# Designing a minibinder for an archaeal PqqD family protein

The target was a PqqD family protein from Archaea.

Target sequence: MANEDTRYPTRLPVWWGRHGSPGPHPLERGVSGKLVTLRIEKKFNRLESLIRKVLRGPRELKRPLDDLNSVIWELADGTRSVEEIVGLMDITFHEKVAPAKHRTEAALLQMQQLRIIAMLKEPFGKKWHIGPGIIPDGQTLDDIDLNSYSFEEE

Starting minibinder: QSNEVHSKEEVLEMLYEMRRQLDAVLSGDPEAVKEFIPEDDSEEERADRRAMYRWMFRQTEAHIEFVKEMIAAEAQ

Backbone model:
């Protein structure tokens, strides 16, 4: 029986930006090959607020993505199945993404668990063009340390 | 666990809820502000966060219109 992948990852509205020069990437519209940083905001409750005051922890979560996850993020526009994304990652990154299926699926699962993508049953019929907007005046993704570009658990 | 696969209509419902929450924060709804803006934000941090939410609101509106277009296109 032929087994088709019926999961089509699509980004949800999360504030994100691109930075740096393009690295290796598929020649697809909307995929720049630049590094991506997400800004994910947590809900605050009274206990979490008190803990942050005491510990002086970060107020928001900036998630710099490495080169692999940055390309996966840009590919996840709802027009490509997980299997198609795996294939594009494999031909782009070769040994760096090996084993491509496991590495790509793990990244997408983590993004789904963070609720920054959704998995569609059916693809969008055309590519949507909603990428990162123009960063408003006075907002930047400054001070990104290249040593901090990996996800913490990777 | 959030391993579900969704229809376009279910994604649209998610986007409507996101828009509602962002609108409530941006309009100053006290419950939304308490949930999404830390009480100890400085004036500068609060302005930065509001700008981010304004951007997200505009992106959410664009996503809503795109998903509605995709749903309508399937009817052809």
């Amino acid at each position: 029986m032929a087994n088709e992948d019926t999961r089509y990852p699509t980004r949800l509205p999360v504030w994100w930006g691109r930075h740096g020069s393009p690295g290796p990437h598929p020649l697809e519209r909307g995929v720049s090959g630049k590094l991506v940083t997400l800004r994910i905001e947590k809900k605050f409750n009274r206990l979490e607020s008190l803990i942050r005051k005491v510990l002086r922890g970060p107020r928001e979560l900036k998630r710099p993505l490495d080169d692999l996850n940055s390309v996966i993020w840009e590919l996840a526009d709802g027009t490509r199945s997980v299997e198609e994304i795996v294939g594009l990652m494999d031909i782009t990154f070769h040994e760096k993404v090996a084993p491509a299926k496991h590495r790509t699926e793990a990244a997408l699962l983590q993004m789904q668990q963070l609720r920054i993508i959704a998995m569609l049953k059916e693809p969008f019929g055309k590519k949507w063009h909603i990428g990162p907007g123009i960063i408003p005046d006075g907002q930047t993704l400054d001070d990104i340390d290249l040593n901090s570009y990996s996800f913490e658990e990777e | 666990q959030s391993n579900e696969v969704h229809s376009k209509e279910e994604v649209l419902e998610m986007l409507y809820e996101m828009r509602r929450q962002l609108d409530a924060v941006l309009s100053g709804d006290p419950e939304a502000v308490k949930e999404f803006i830390p009480e100890d934000d400085s004036e500068e941090e609060r302005a930065d966060r509001r700008a981010m939410y304004r951007w997200m609101f505009r992106q959410t509106e664009a996503h809503i219109e795109f998903v509605k277009e995709m749903i309508a296109a399937e009817a052809q």

Every structure and outcome here reflects how a prediction model saw the interface, and none was measured in a laboratory.

## The target's Phe44 loop and Pro13 patch

The first design gave the binder leucine in place of Phe36, glutamine in place of Glu39 and arginine in place of Glu45. The calculation favored it, and it became the best design so far. On helix 2, Phe36 had lain against the target's Lys43, whereas leucine also reached Phe44, as did the binder's Met18 and Gln21. Position 39 stayed out of contact, and positions 41 and 45 lost their salt bridges to the target's Arg59. Better burial of Phe44 may have outweighed that loss, though no single mutation could be credited.

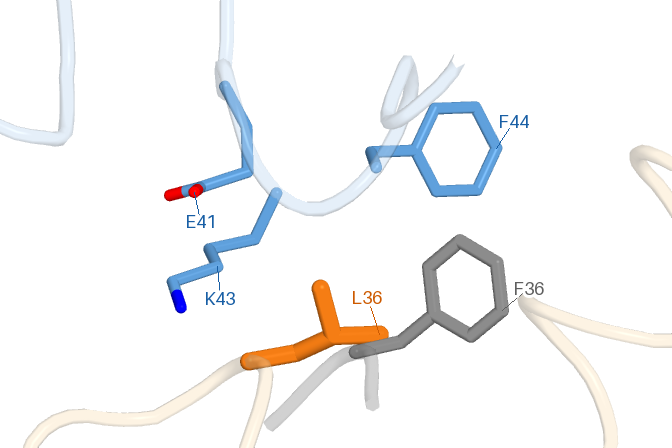
Leucine in place of Phe36 near the target's Glu41, Lys43 and Phe44, with the old side chain gray, the new one orange and target residues blue. Each close-up shows one of several predicted models, with close polar atoms joined by dashes; the text goes by what most predictions agree on, which may be fewer bonds.

Tryptophan in place of Val11, with glycine in place of Trp55, was strongly disfavored. On helix 1, the larger residue kept valine's contact with the target's Leu120 and added Thr10, Leu12 and Phe124. On helix 3, however, glycine gave up the tryptophan's packing against the target's Trp15, Gln139 and Leu141. Losing a broad aromatic surface, and putting a flexible residue into a helix, were plausible costs.

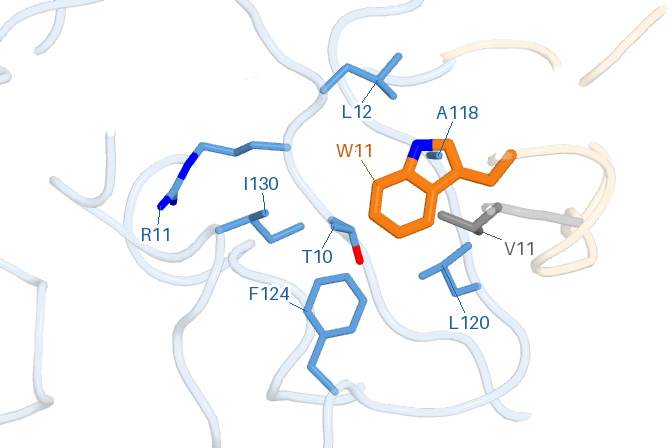
Tryptophan in place of Val11, with the target's Thr10, Leu12, Leu120 and Phe124.

The next design had glutamate in place of Leu22, leucine in place of Thr60 and leucine in place of Phe66. It was expected to be a much weaker binder. The binder's Met18, Gln21 and position 22 all came away from the target's Phe44, a poor partner for a carboxylate. Leu60 still met the target's Pro13, while Leu66 kept Trp128 but lost Phe124. Two aromatic patches were thus less well covered.

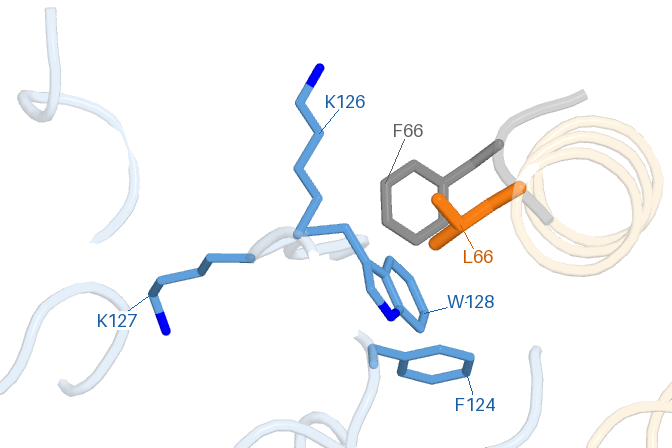
Leucine in place of Phe66, beside the target's Phe124, Lys126 and Trp128.

Glutamate in place of Leu15 and methionine in place of Tyr53 were predicted to be highly deleterious. The binder could no longer be placed reliably, so the new contacts were unknown. Leu15 had rested on the target's Pro13, and Tyr53 had only grazed its Glu41. A charge against the nonpolar proline ring seemed the likelier problem.

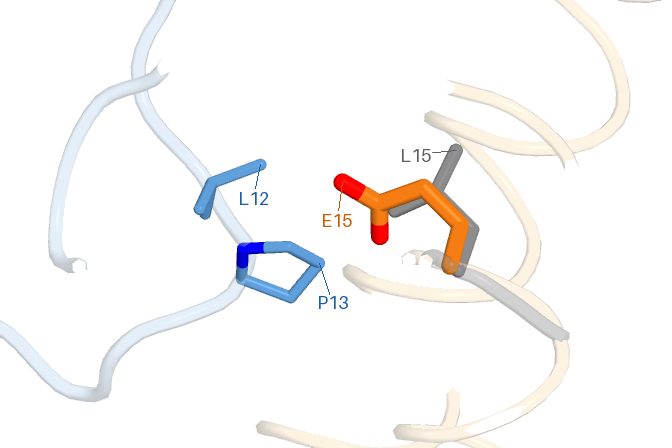
Glutamate in place of Leu15, laid onto the earlier design's pose, with the target's Leu12 and Pro13.

## The binder's amino-terminal loop and the target's Arg39 and Arg59

Aspartate in place of His6, together with glycine in place of Ala62, was predicted to destabilize the complex severely. His6 had formed backbone hydrogen bonds with the target's Met119 and Lys121. Aspartate kept Met119 and gained Gln112 but lost Lys121, and the binder settled differently, with Val5 leaving the target's Arg7 and Met119. Glycine also removed Ala62's contact with the target's Ile134 and may have loosened helix 3.

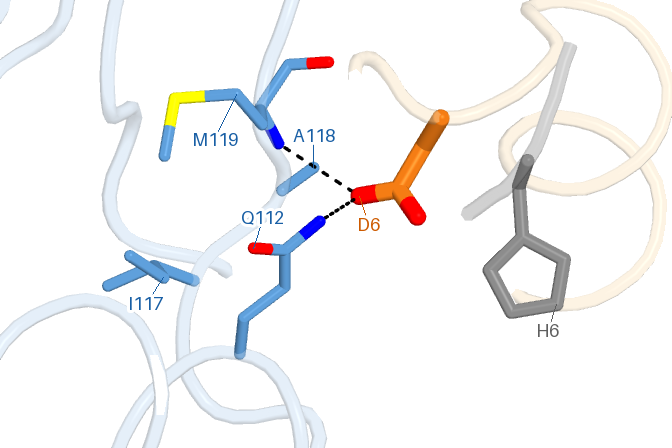
Aspartate in place of His6, with the old binder laid onto the new pose, near the target's Gln112 and Met119.

The calculation disfavored a design with tryptophan in place of Asp48, glycine in place of Ala51 and serine in place of Met70. Tryptophan lay against the target's Trp15, Arg39 and Tyr149, but the aspartate's salt bridge to Arg39 was gone. Serine hardly reached the target's Phe124 and Gly125, which methionine had covered along with Lys126. Position 51 had no lasting contact either way. The added aromatic packing apparently did not repay the losses.

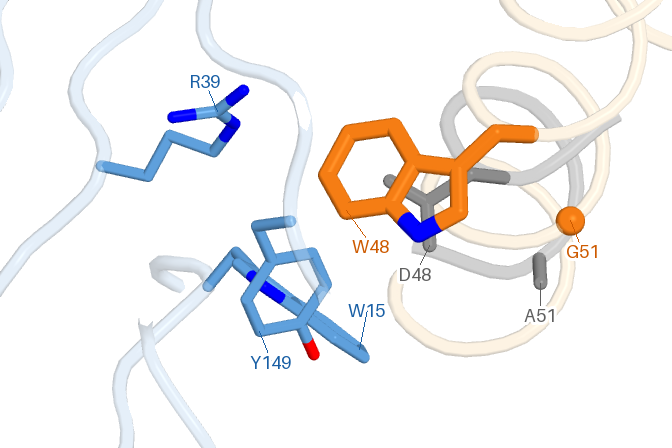
Tryptophan in place of Asp48 and glycine in place of Ala51, with the target's Trp15, Arg39 and Tyr149.

With glycine in place of Pro38 and tyrosine in place of Arg58, predicted binding was much weaker. Proline had sat against the target's Arg59 and arginine against its Pro136, and both replacements only brushed those partners. Glycine may also have made the loop after helix 2 too flexible.

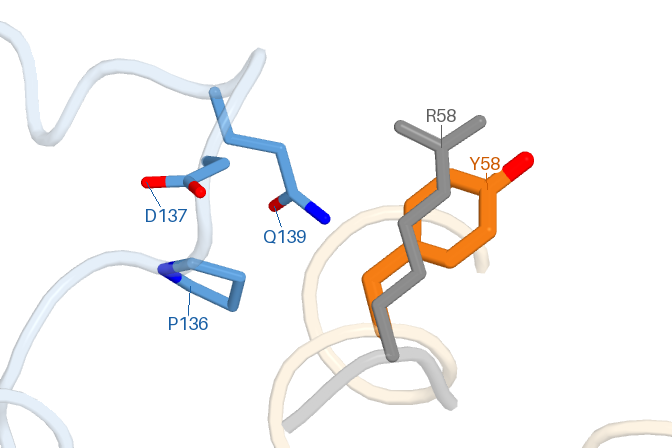
Tyrosine in place of Arg58, near the target's Pro136, Asp137 and Gln139.

Arginine in place of Leu36, valine in place of Asp48 and phenylalanine in place of Glu69 were heavily disfavored as a set. Arg36 formed a salt bridge with the target's Glu41 but abandoned Lys43 and Phe44. Val48 found the target's Leu146 while losing the salt bridge to Arg39, and Phe69 could not maintain the one to Lys126. Nonpolar and charged contacts had both been sacrificed, so the cause remained ambiguous.

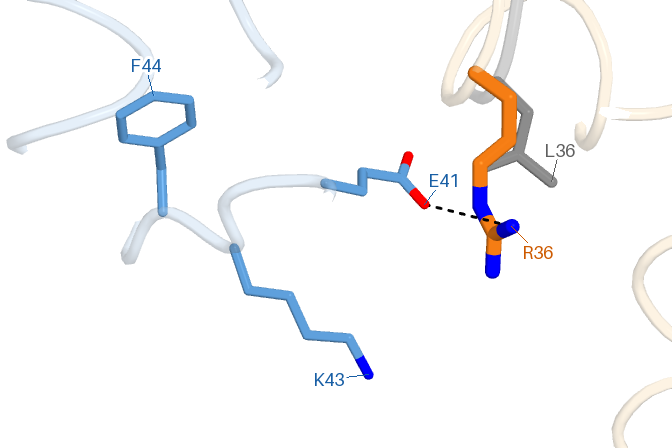
Arginine in place of Leu36, with the target's Glu41, Lys43 and Phe44.

## Along the binder's helix 3

Glutamate in place of Arg45, restoring the starting residue, came with leucine in place of Arg49. The pair was predicted to stabilize the complex and was carried forward as the best design so far. Leucine exchanged salt bridges with the target's Glu41 and Glu60 for contact with its Leu61. Glu45 had no persistent partner, but the binder's Asp41 regained its salt bridge to the target's Arg59, and Gln21 hydrogen-bonded to the backbone of the target's Asn45. Nonpolar packing and less positive charge near the target's arginines could both have helped.

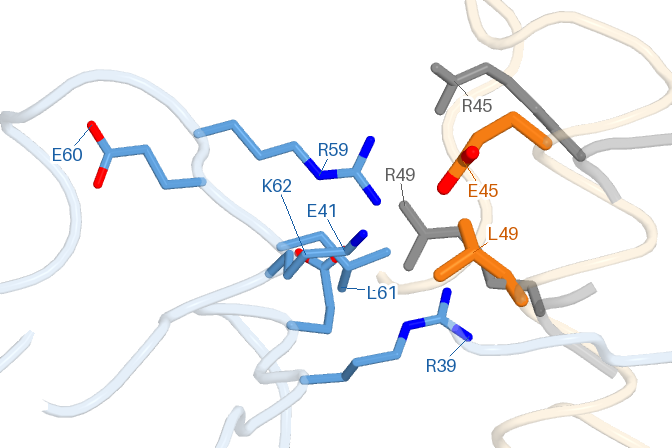
Leucine in place of Arg49 and glutamate in place of Arg45, near the target's Arg39, Glu41, Arg59, Glu60 and Leu61.

Glycine in place of Asn3 and arginine in place of Leu49 gave a design expected to be a weaker binder. Position 3 remained at the fringe of the target's Leu109 and Gln112. Arg49 recovered the salt bridge to the target's Glu41 but left Leu61, and the binder moved, losing Ser2's contacts with the target's Gln112 and Gln113. This supported leucine at 49, although the glycine might also have unsettled the amino terminus.

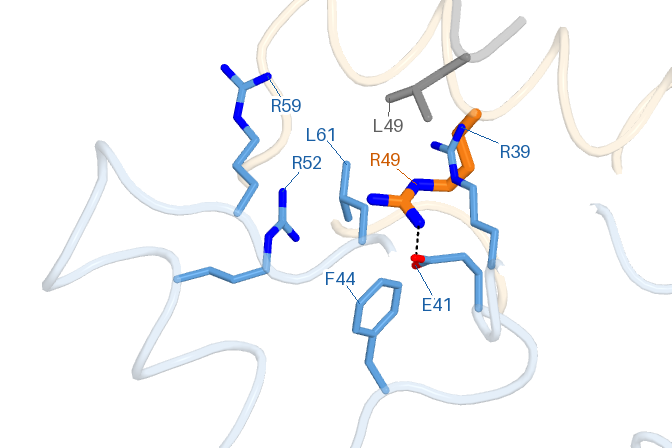
Arginine in place of Leu49, with the target's Arg39, Glu41, Arg59 and Leu61.

Glutamate in place of both His6 and Met70 was predicted to be deleterious. Glu6 preserved the backbone hydrogen bonds to the target's Met119 and Lys121, though neighboring Val5 lost the target's Leu120. Glu70 still touched the target's Phe124 and bonded to the Gly125 backbone, but no longer lay along Lys126. Methionine's nonpolar chain probably suited this surface better.

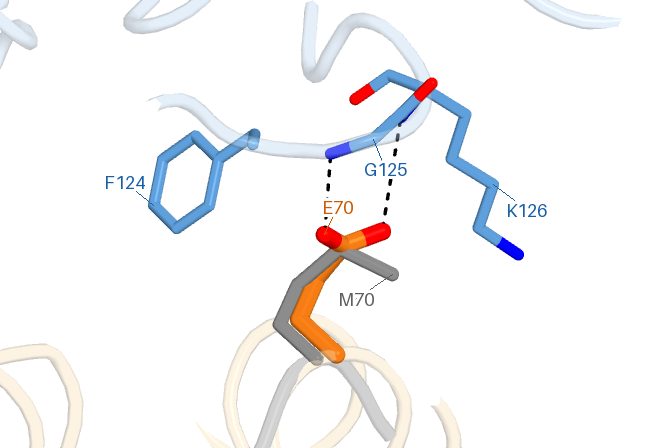
Glutamate in place of Met70, beside the target's Phe124, Gly125 and Lys126.

Valine in place of Asp48, paired with glutamine in place of Met70, was predicted to destabilize the complex greatly. Valine scarcely reached the target's Arg39, aspartate's salt-bridge partner. Glutamine behaved like glutamate, keeping the target's Phe124 and bonding to Gly125 while losing Lys126. Farther away, the binder's Gln21 left the target's Phe44 and Asn45. Every replacement of Asp48 had removed its salt bridge, though always alongside other mutations.

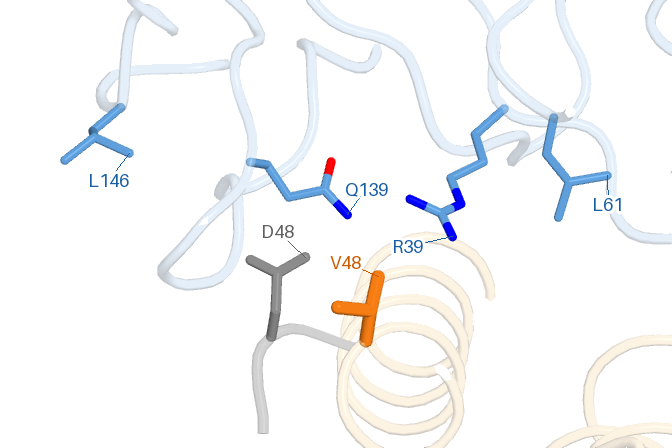
Valine in place of Asp48, with the target's Arg39, Leu61 and Leu146.

## The target's Phe44, Gln112 and Trp128 regions

Another design carried asparagine in place of Ser2, histidine in place of Gln21 and glutamate in place of Leu49. The calculation strongly disfavored it. Position 2 lost the target's Gln112 and Gln113, position 21 lost Phe44 and Asn45, and position 49 traded Leu61 for a glancing approach to Arg39. The binder was repositioned, and its Met18 and Leu22 also left Phe44, suggesting that the damage spread beyond the mutated sites.

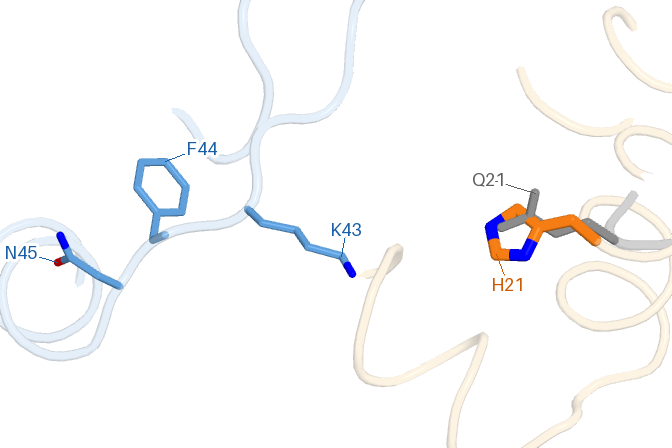
Histidine in place of Gln21, near the target's Lys43, Phe44 and Asn45.

Leucine in place of Asn3 and methionine in place of Leu36 were expected to weaken binding substantially. Leu3 gained packing against the target's Arg7 and Leu109, but the binder changed position and Ser2 lost its hold on the target's Gln112 and Gln113. Met36 retained neither of leucine's target partners, Lys43 and Phe44. Shape, as well as nonpolar character, may have mattered at 36.

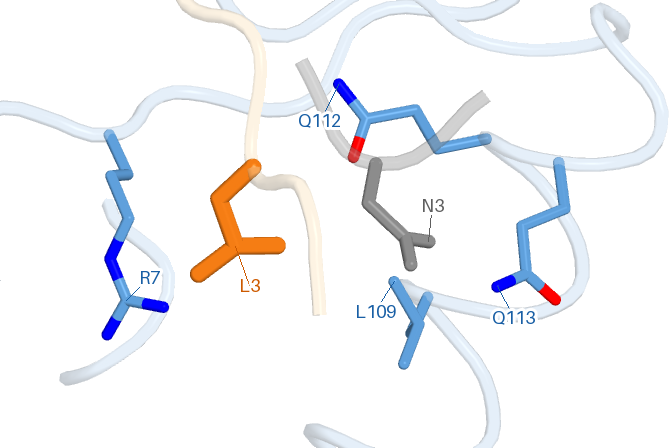
Leucine in place of Asn3, with the target's Arg7, Leu109, Gln112 and Gln113.

Alanine in place of Leu15, methionine in place of Glu45 and valine in place of Phe66 were predicted to be very deleterious. No trustworthy arrangement of the complex emerged. Glu45 had lacked a stable partner, but Leu15 had covered the target's Pro13, and Phe66 its Phe124, Lys126 and Trp128. Shrinking both probably removed too much nonpolar surface. Both designs that altered Leu15 had now left the binding mode uncertain.

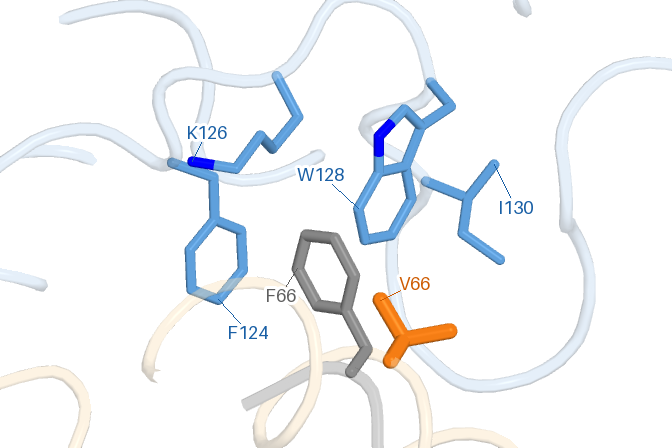
Valine in place of Phe66, with the target's Phe124, Lys126, Trp128 and Ile130.

Leucine in place of Gln21, glutamate in place of Pro38 and tyrosine in place of Phe66 were strongly disfavored together. Leu21 kept the target's Phe44 but lost the hydrogen bond to Asn45, while Glu38 stayed against Arg59. Tyr66 bonded to the target's Lys127 backbone and kept Trp128, yet left Phe124 and Lys126. Satisfying the hydroxyl may have drawn the ring away from Phe124, which leucine had also failed to reach.

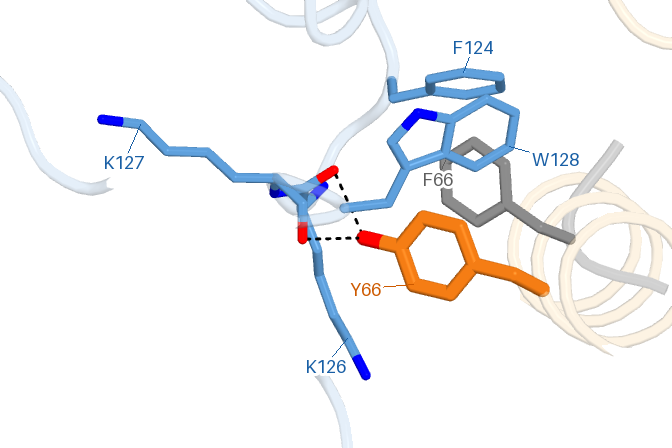
Tyrosine in place of Phe66, beside the target's Phe124, Lys126, Lys127 and Trp128.

## The target's Ile134, Arg59 and Pro13 surroundings

A design with aspartate in place of Glu35, methionine in place of Ala51 and arginine in place of Gln59 was expected to be a far weaker binder. The shorter Asp35 barely reached the target's Lys43, and Met51 lost alanine's marginal contact with Phe151. The binder's Gln59 had rested against the target's Ile134 and hydrogen-bonded to its backbone, whereas arginine turned to Pro13. Glutamine's length and amide probably fitted that backbone better.

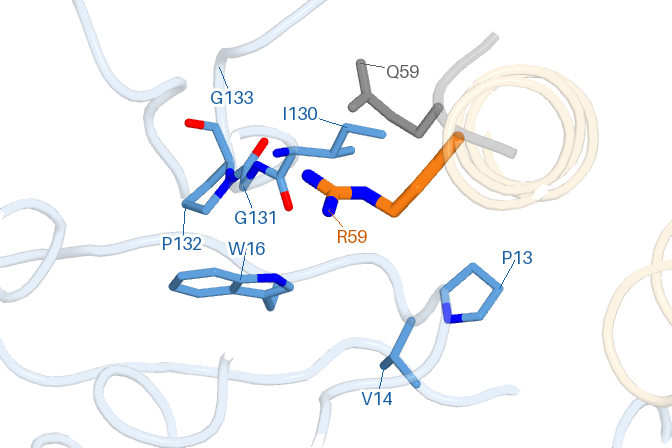
Arginine in place of Gln59, near the target's Pro13, Val14, Pro132 and Gly133.

Aspartate in place of Pro38 and glutamine in place of Thr60 were predicted to destabilize the complex markedly. Asp38 kept the target's Arg59 and added a salt bridge to Arg52, and Gln60 stayed on Pro13, so the local contacts did not explain the result. Elsewhere, the binder's Gln21, Leu49 and His63 lost the target's Asn45, Leu61 and Trp128, respectively. Proline's rigidity may have helped position the helices, consistent with the glycine and glutamate designs.

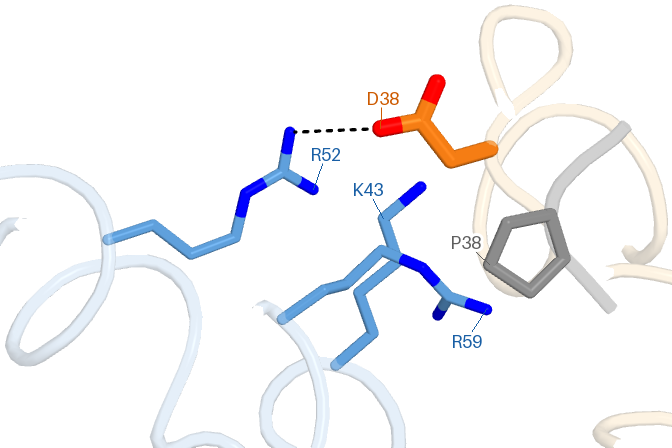
Aspartate in place of Pro38, with the target's Lys43, Arg52 and Arg59.

Lysine in place of Ala47 and methionine in place of His63 were predicted to be neutral, and neither was carried forward. Position 47 remained clear of the target. Methionine kept histidine's contacts with the target's Pro13 and Trp128 and exchanged Leu12 and Pro132 for Phe124. This site seemed to need packing bulk more than the imidazole itself.

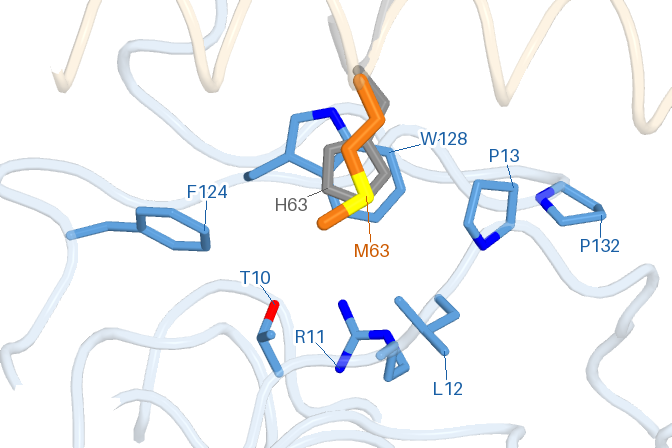
Methionine in place of His63, with the target's Leu12, Pro13, Phe124, Trp128 and Pro132.

## What the target wanted from a binder

The best design overall had leucine in place of Phe36, glutamine in place of Glu39 and leucine in place of Arg49. It was favored over the start, and its interface was predicted with confidence.

Final sequence: QSNEVHSKEEVLEMLYEMRRQLDAVLSGDPEAVKELIPQDDSEEERADLRAMYRWMFRQTEAHIEFVKEMIAAEAQ

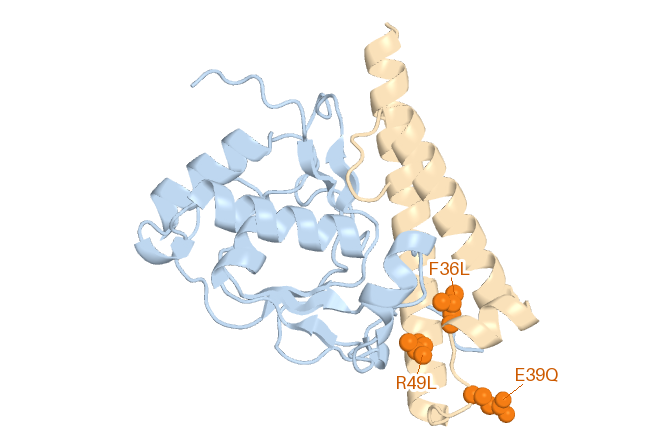
The final complex, with the target pale blue, the binder pale orange and side chains that differ from the start as orange spheres.

Because mutations came in groups, preferences at single positions remained inferences. The predictions favored nonpolar coverage of several target patches. The binder's Leu15 and Met18 lay over Pro13, and its Met18, Leu22 and Leu36 gathered around Phe44. The binder's Leu49 met the target's Leu61, Trp55 covered the target's Trp15, and Phe66 and Met70 lay along the target's Phe124 and Lys126. Histidine or methionine appeared to serve at binder position 63.

The favored polar contacts were specific. The binder's Asp41, Asp48 and Glu69 paired with the target's Arg59, Arg39 and Lys126, respectively. Its Gln21 and Gln59 bonded to the target backbone at Asn45 and Ile134, while its amino-terminal backbone engaged the target's Gln112, Met119 and Lys121.

The calculations disfavored designs that shrank the large nonpolar side chains or made them polar, replaced the binder's Pro38 or Asp48, or put glycine into helix 3. A new salt bridge or hydrogen bond generally did not rescue a design that had given up nonpolar packing.